Researcher: The target is an antibiotic biosynthesis monooxygenase from Pseudomonadota.

Target sequence: MIYEIALLPVHKEYVERFSCAFAEVALLLSRAKGYGGHLLARGVETPELFNLIVRWESLEDHTPGFEASEDHLTFMTGLQKYFSEEPRVYHIEGEGESFDTDDDMSSAVRTGNASASRGLWR

Starting nanobody, numbered sequentially along its chain: EVQLVESGGGLVQPGGSLTLSCAASGFTFSDEIMAWYRQAPGKKRELVAGITNTGWTSYMDSVKGRFTISRDNAKNSVYLQMNSLRAEDTAVYYCATVLDDGRTFSLVWGQGTLVTVSS

Predicted structure:
């Protein structure tokens, strides 16, 4: 299972609005081939740095699959005005998922080998 | 009326270079992501390169290091510099953007410009 990790720096004046902006385009992500769920999370130490975590059936479903799609262009158009810096995107591979307590997210992010990918096209 | 007009296509030998241009009108160009797509005969349209309003760029893997997207906001234009051209780069090239008016997203395409790479 592949997880996309997208680090999304958002202008401080838009931090409270970003989740709503994301919700307006989230269908474009969730209907993508190979999509397996996502979590949009605000940074605790840095509230303007959002983390978008996406499960993909394969790396190819995200890049180039979703990233080359017209839906992705629309998705980025809805979000780009909120970004204060270029997003950073990388992928990790999970073999299994567990939490000590299990009452919210159906999947966990596991840290693995990571590299920054194309900032605009995630 | 929103328009994207591509130009600069033509016939070129392998290893050659071309610069494509896309002139935009009818929207605030400096606010929008611009992209180049291409479609070869019998193939689906594919993203070649994109550039954000702040100048962040991305490229499909097969063109990295050979193609450069750029924009000139004063001229409302986006460019694709294509170097080291190969036969596989033969396609109709399209300029594209998505406009957000706060209620809907509108995908806008140019009419395309043909690039033929042939010896």
């Amino acid at each position: 299972m592949i997880y996309e990790i997208a680090l999304l720096p958002v202008h401080k004046e838009y931090v409270e609005r970003f989740s709503c902006a994301f919700a307006e385009v989230a269908l474009l992500l969730s209907r993508a081939k190979g999509y397996g769920g996502h979590l949009l999370a605000r940074g605790v130490e840095t509230p303007e740095l959002f983390n978008l975590i996406v499960r993909w059936e394969s790396l190819e479903d995200h890049t180039p699959g979703f990233e080359a799609s017209e839906d992705h262009l629309t998705f980025m158009t809805g979000l780009q005005k909120y970004f204060s810096e270029e997003p950073r995107v990388y992928h990790i591979e999970g073999e299994g998922e567990s939490f000590d307590t299990d009452d919210d997210m159906s999947s966990a992010v596991r840290t693995g080998n990571a590299s920054a990918s194309r900032g605009l096209w995630r | 009326e929103v328009q994207l007009v591509e130009s600069g296509g033509g016939l070129v030998q392998p290893g050659g270079s071309l610069t494509l241009s896309c002139a935009a009108s009818g929207f605030t160009f400096s606010d929008e992501i611009m992209a180049w797509y291409r479609q070869a005969p019998g193939k689906k349209r594919e993203l070649v390169a994109g550039i954000t309003n702040t100048g962040w760029t991305s490229y499909m893997d097969s063109v990295k290091g050979r193609f450069t997207i750029s924009r000139d906001n004063a001229k409302n234009s986006v460019y694709l510099q294509m170097n080291s051209l190969r036969a596989e780069d033969t396609a109709v090239y399209y300029c594209a953007t998505v406009l957000d008016d706060g209620r809907t997203f509108s995908l806008v395409w140019g009419q395309g410009t043909l690039v033929t790479v042939s010896s």

Modeller: Every structure and every change in binding discussed here is computed, not measured.

Researcher: The first round pairs Trp56Lys with Ser58Ile in the binder's CDR2. What happens?

Modeller: Trp56 lies against the target's Glu85, Glu86 and Pro87, while Ser58 has no stable contact. The pair is predicted to be very harmful. The variant cannot be placed reliably on the target, perhaps because the broad indole ring is gone, though this round cannot separate the mutations.

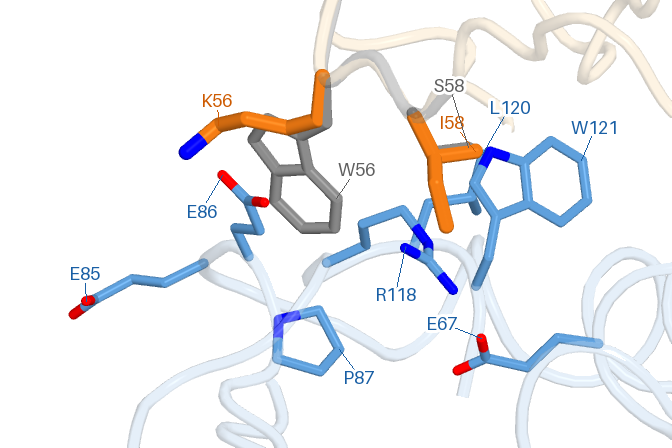
Trp56Lys and Ser58Ile overlaid on the earlier pose near target Glu67, Glu85, Glu86 and Pro87, with old side chains gray, new ones orange and target residues blue. The close-ups each come from a single predicted structure, whose polar contacts are dashed; only those that persist from model to model count as bonds in the text.

Researcher: What about Ile33Ala in CDR1 with Gly50Trp in CDR2?

Modeller: Ile33 nestles against target Leu73, Met76 and Gln80; Gly50 has no regular partner. Together the mutations are predicted to be harmless but no improvement, so the start remains the incumbent. Ala33 only grazes target Thr77 and Gln80, and binder Asp31 loses its backbone hydrogen bond to Gln80. Trp50 meets target His72 and Met76, which may offset those losses.

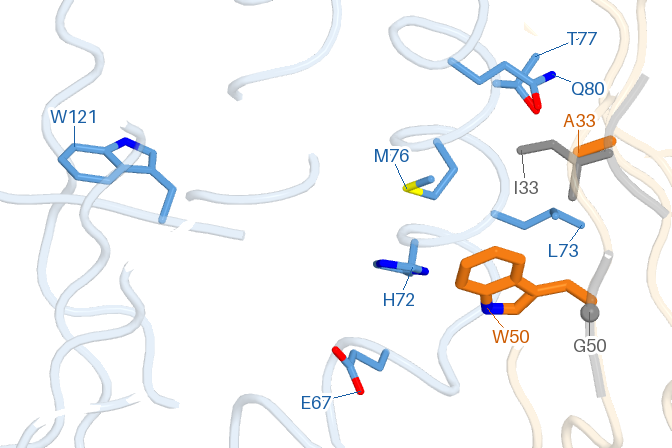
Ile33Ala and Gly50Trp with target His72, Leu73, Met76, Thr77 and Gln80.

Researcher: And Asn53Gln in CDR2?

Modeller: Asn53 just brushes target Gln80. With glutamine, the modelled interaction gets much weaker, and no dependable pose emerges. So light a contact does not explain the drop, though the loop may not accommodate a longer side chain.

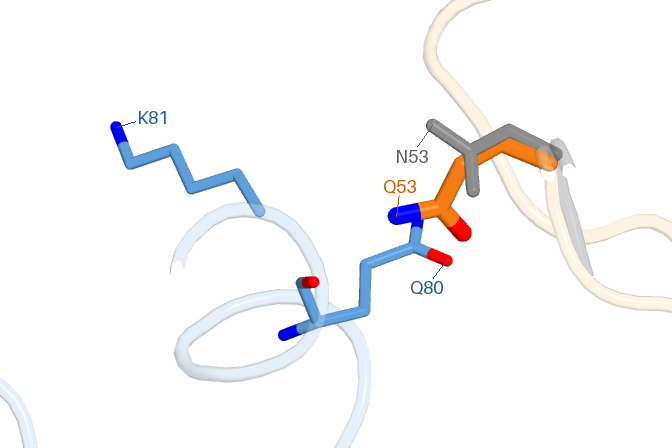
Asn53Gln overlaid on the earlier pose beside target Gln80 and Lys81.

Researcher: What does Trp56Lys do alone?

Modeller: It removes the ring spanning target Glu85, Glu86 and Pro87, and is computed to be highly unfavorable. Lys56 touches only Glu86. Although the patch is acidic, a flexible positive chain appears to be a poor substitute for a broad, flat surface.

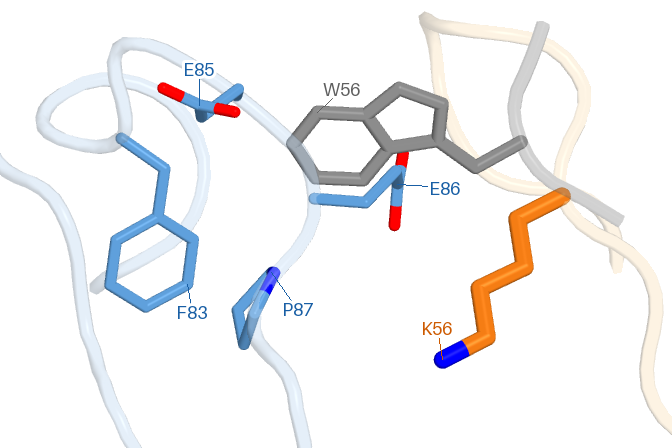
Trp56Lys with target Phe83, Glu85, Glu86 and Pro87.

Researcher: How does Ile33Trp fare?

Modeller: Ile33 sits against target Leu73, Met76 and Gln80, and tryptophan there is predicted to weaken binding greatly. The variant's placement is uncertain. Since alanine is tolerated, at least alongside Trp50, excess bulk is a plausible cause.

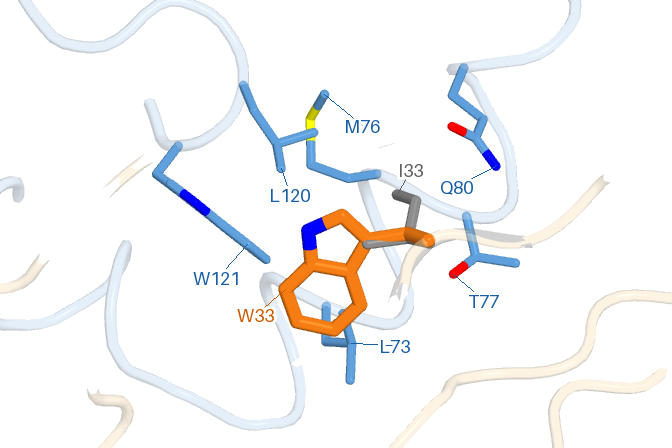
Ile33Trp overlaid on the earlier pose among target Leu73, Met76, Thr77 and Gln80.

Researcher: What of Tyr59Phe in CDR2?

Modeller: Tyr59 has no lasting contact with the target, and the modelled interaction is essentially unchanged, so the incumbent stays. Phe59 has no partner either, suggesting that the hydroxyl matters little to the interface.

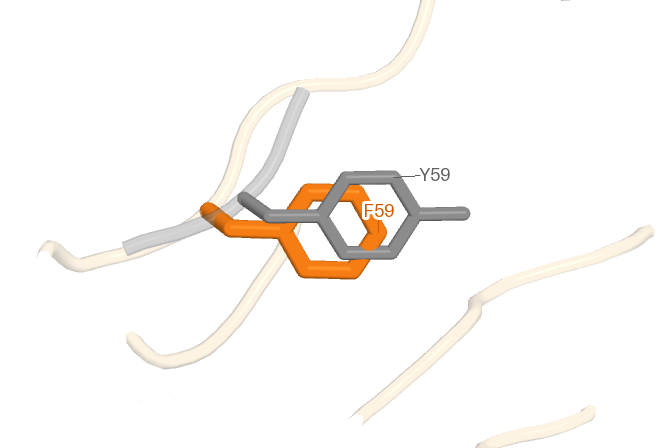
Tyr59Phe, with no target residue near enough to draw.

Researcher: Suppose Thr52Asn and Trp56Arg go into CDR2 together?

Modeller: Thr52 skims target Gln80, and Trp56 covers target Glu85 through Pro87. This variant is far inferior by the score and has no trustworthy pose. Losing the ring could suffice, judging from Trp56Lys, so the effect of Asn52 remains unknown.

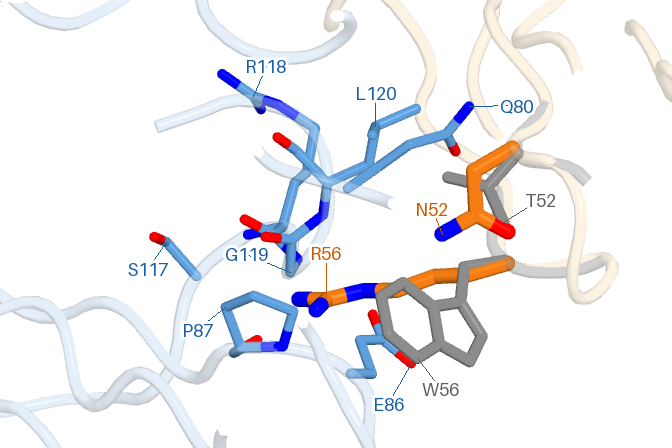
Thr52Asn and Trp56Arg overlaid on the earlier pose near target Gln80, Glu86 and Pro87.

Researcher: In CDR3, what follows from Phe105Gln?

Modeller: Phe105 rests on target Val25, Thr74, Thr77 and Gly78, all in helices. The mutation is predicted to be severely harmful, leaving no well-defined arrangement of the complex. Small residues such as glycine leave shallow hollows on a helix, and an aromatic ring probably fills this one better than a flexible polar amide.

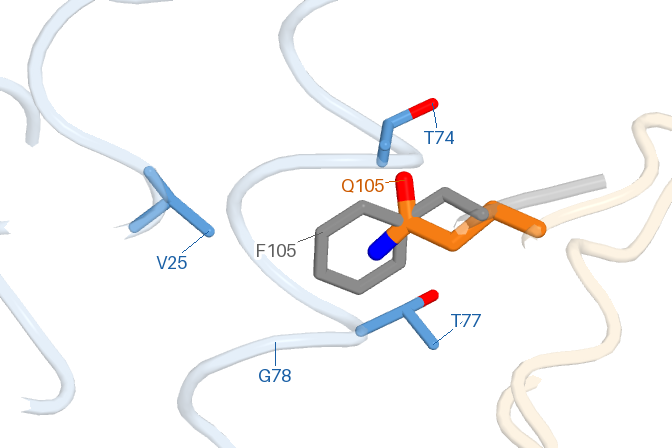
Phe105Gln with target Val25, Thr74, Thr77 and Gly78.

Researcher: Back in CDR2, what does Thr54Arg do?

Modeller: Thr54 makes no consistent target contact. With arginine, the modelled interaction gets much stronger, and this variant becomes the incumbent. Arg54 hydrogen-bonds to the backbone of target Phe83 and Ser84, while binder framework residue Tyr37 gains contact with target Leu73. Arginine's length likely brings its hydrogen-bond donors to loop carbonyls that threonine cannot reach.

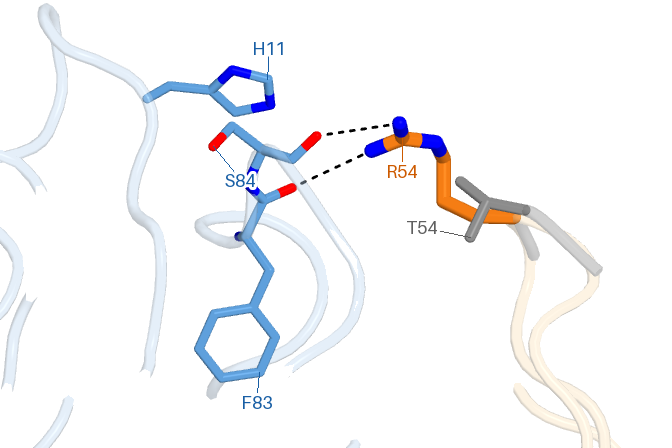
Thr54Arg with target His11, Phe83 and Ser84.

Researcher: From there, what about Arg54Thr with Trp56Ile?

Modeller: Arg54 bonds to the target backbone at Phe83 and Ser84, and Trp56 now touches target Phe83 as well as Glu85, Glu86 and Pro87. The pair is computed to be strongly unfavorable. Thr54 has no partner and Ile56 reaches only Glu86, although binder Tyr37 picks up target Glu70. Undoing Arg54 could account for a large loss by itself, so isoleucine's share is unclear.

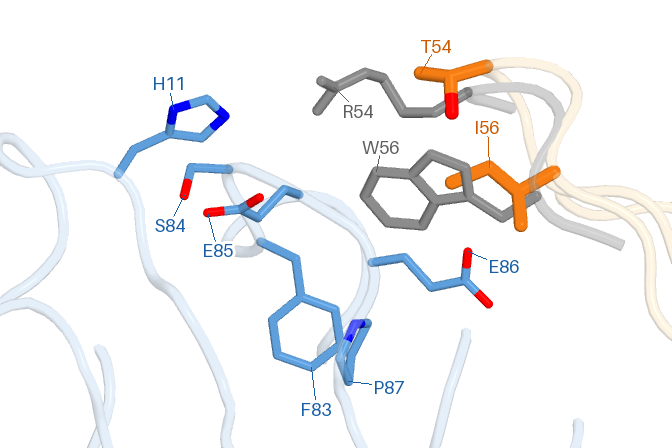
Arg54Thr and Trp56Ile with target Phe83, Ser84, Glu85, Glu86 and Pro87.

Researcher: And Thr97Ala, at the base of CDR3?

Modeller: Thr97 makes only glancing contact with target Leu73. Alanine is predicted to weaken binding sharply, and the binder's position becomes uncertain. The contacts do not account for this; threonine may help support the shape of CDR3.

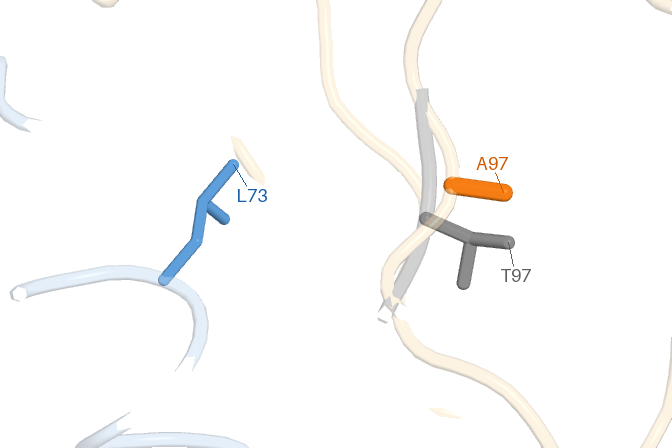
Thr97Ala beside target Leu73.

Researcher: How does Trp56Arg compare when made alone?

Modeller: Trp56 spans target Phe83, Glu85, Glu86 and Pro87, and the arginine variant is far inferior to the incumbent by the score. Arg56 touches Glu86 and forms a salt bridge with target Glu67. Binder Arg54 gains target Glu85 and Glu86, and binder Tyr37 gains target Glu70, but binder Leu107 and Trp109 both lose Glu70. The binder seems to shift, with the new contacts failing to make up for the ring.

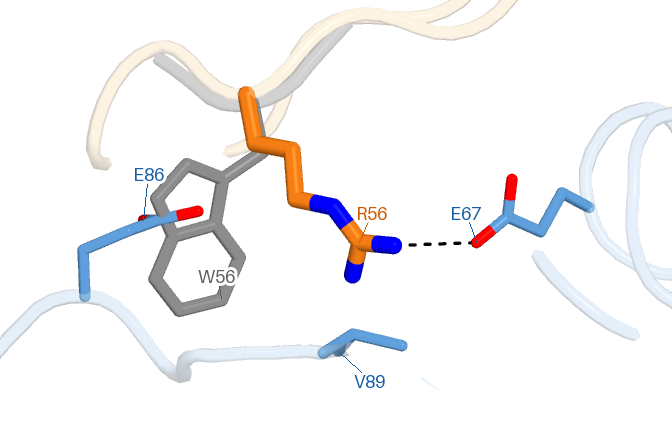
Trp56Arg with target Glu67, Glu86 and Val89, the earlier binder overlaid on the new pose.

Researcher: What comes of Ser58Lys in CDR2?

Modeller: Ser58 has no persistent partner on the target. Lysine is predicted to be helpful, and it joins Arg54 in the incumbent. Lys58 lightly touches target Glu67 and His72, and binder framework residue Met60 settles against target Ala68. Attraction to the glutamate may contribute, though the direct contact is slight.

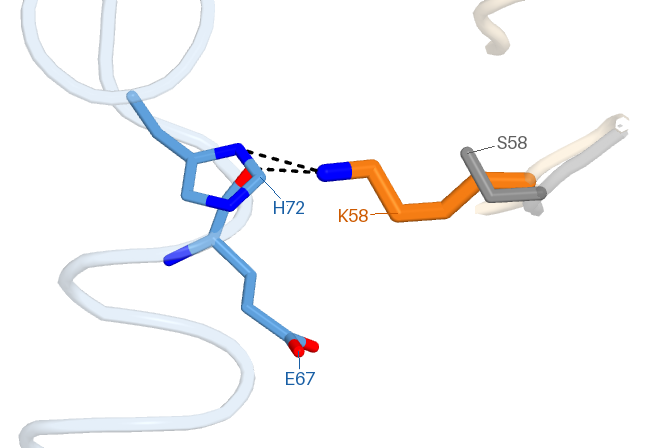
Ser58Lys with target Glu67 and His72.

Researcher: What if Trp56Arg is combined with Asp100His in CDR3?

Modeller: Trp56 still covers target Phe83 and Glu85 through Pro87, while Asp100 grazes target Thr77. The modelled interaction gets far weaker. Arg56 keeps only Glu86. His100 lies against target Glu24 and hydrogen-bonds to it, and binder Phe105 touches it too, but binder Ala35 and Met60 lose target Leu73 and Ala68, respectively. The missing tryptophan is the likeliest cause, and His100 cannot be judged separately.

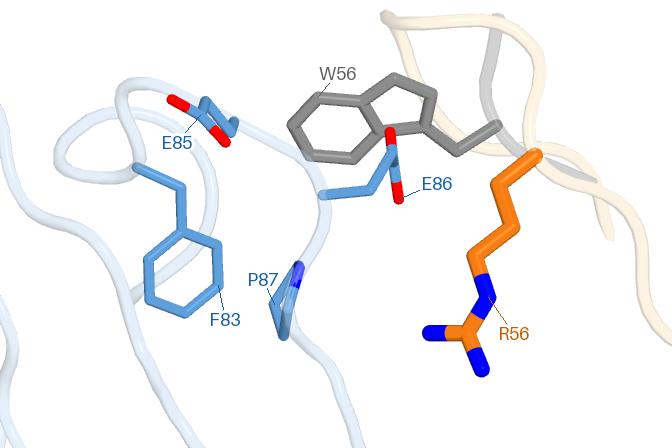
Trp56Arg with target Phe83, Glu85, Glu86 and Pro87.

Researcher: And Asn53Asp with Thr57Arg, both in CDR2?

Modeller: In the incumbent, Asn53 makes a backbone hydrogen bond to target Gln80, and Thr57 has no stable contact. The pair is predicted to strengthen binding, so both are kept. Asp53 only brushes Gln80, and Arg57 just reaches target Glu86. Binder Thr52 and Trp56 now press against Gln80, while binder Asp31 loses its backbone bond to it. The gain may come from resettling around Gln80 or from positive charge near Glu86, but neither mutation can take the credit alone. Unlike glutamine, aspartate preserves asparagine's length, which may be why it is accommodated.

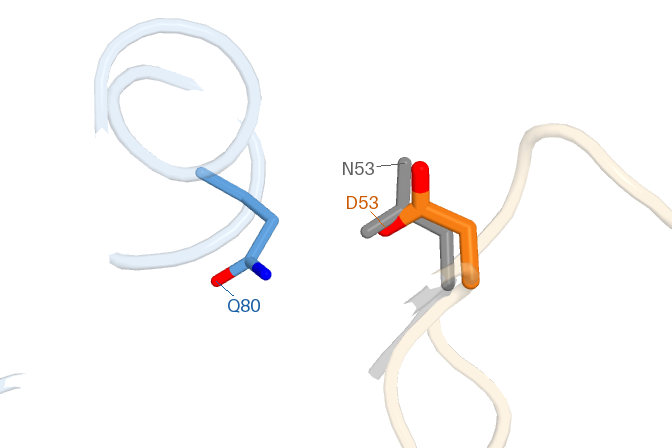
Asn53Asp beside target Gln80.

Researcher: Which design is best overall?

Modeller: The one carrying Asn53Asp, Thr54Arg, Thr57Arg and Ser58Lys. It is far superior to the start by the score, and its interface is predicted with confidence.

Its sequence: EVQLVESGGGLVQPGGSLTLSCAASGFTFSDEIMAWYRQAPGKKRELVAGITDRGWRKYMDSVKGRFTISRDNAKNSVYLQMNSLRAEDTAVYYCATVLDDGRTFSLVWGQGTLVTVSS

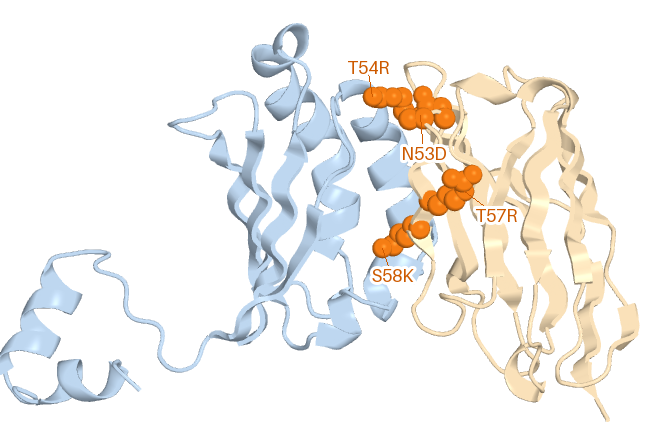
The whole final complex, with the target pale blue, the binder pale orange and side chains that differ from the start as orange spheres.

Researcher: So what does this target want from a binder?

Modeller: The predictions favor aromatic rings at binder positions 56 and 105. Trp56 lies across target Gln80, Phe83 and Glu85 through Pro87, and Phe105 covers the helical surface around target Gly78. Compact nonpolar side chains at binder Ile33, Ala35 and Val98 gather around target Leu73.

Long, positive side chains are favored where CDR2 otherwise falls short of the target. In the final model, Arg54 hydrogen-bonds to the backbone of target Phe83, and Lys58 forms a salt bridge with target Glu67.

Other modelled contacts are untested by mutation: binder Tyr37 bonds to the backbone of target Ser69, binder Leu47 and Met60 meet target Ala68, and binder Leu107 and Trp109 rest on target Glu70.

In the binder, the predictions argue against trading Trp56 for a positive charge, however acidic its surroundings, and against glutamine at 105 or tryptophan at 33. They also disfavor lengthening residue 53 to glutamine or trimming Thr97 to alanine, even though both positions touch the target only lightly.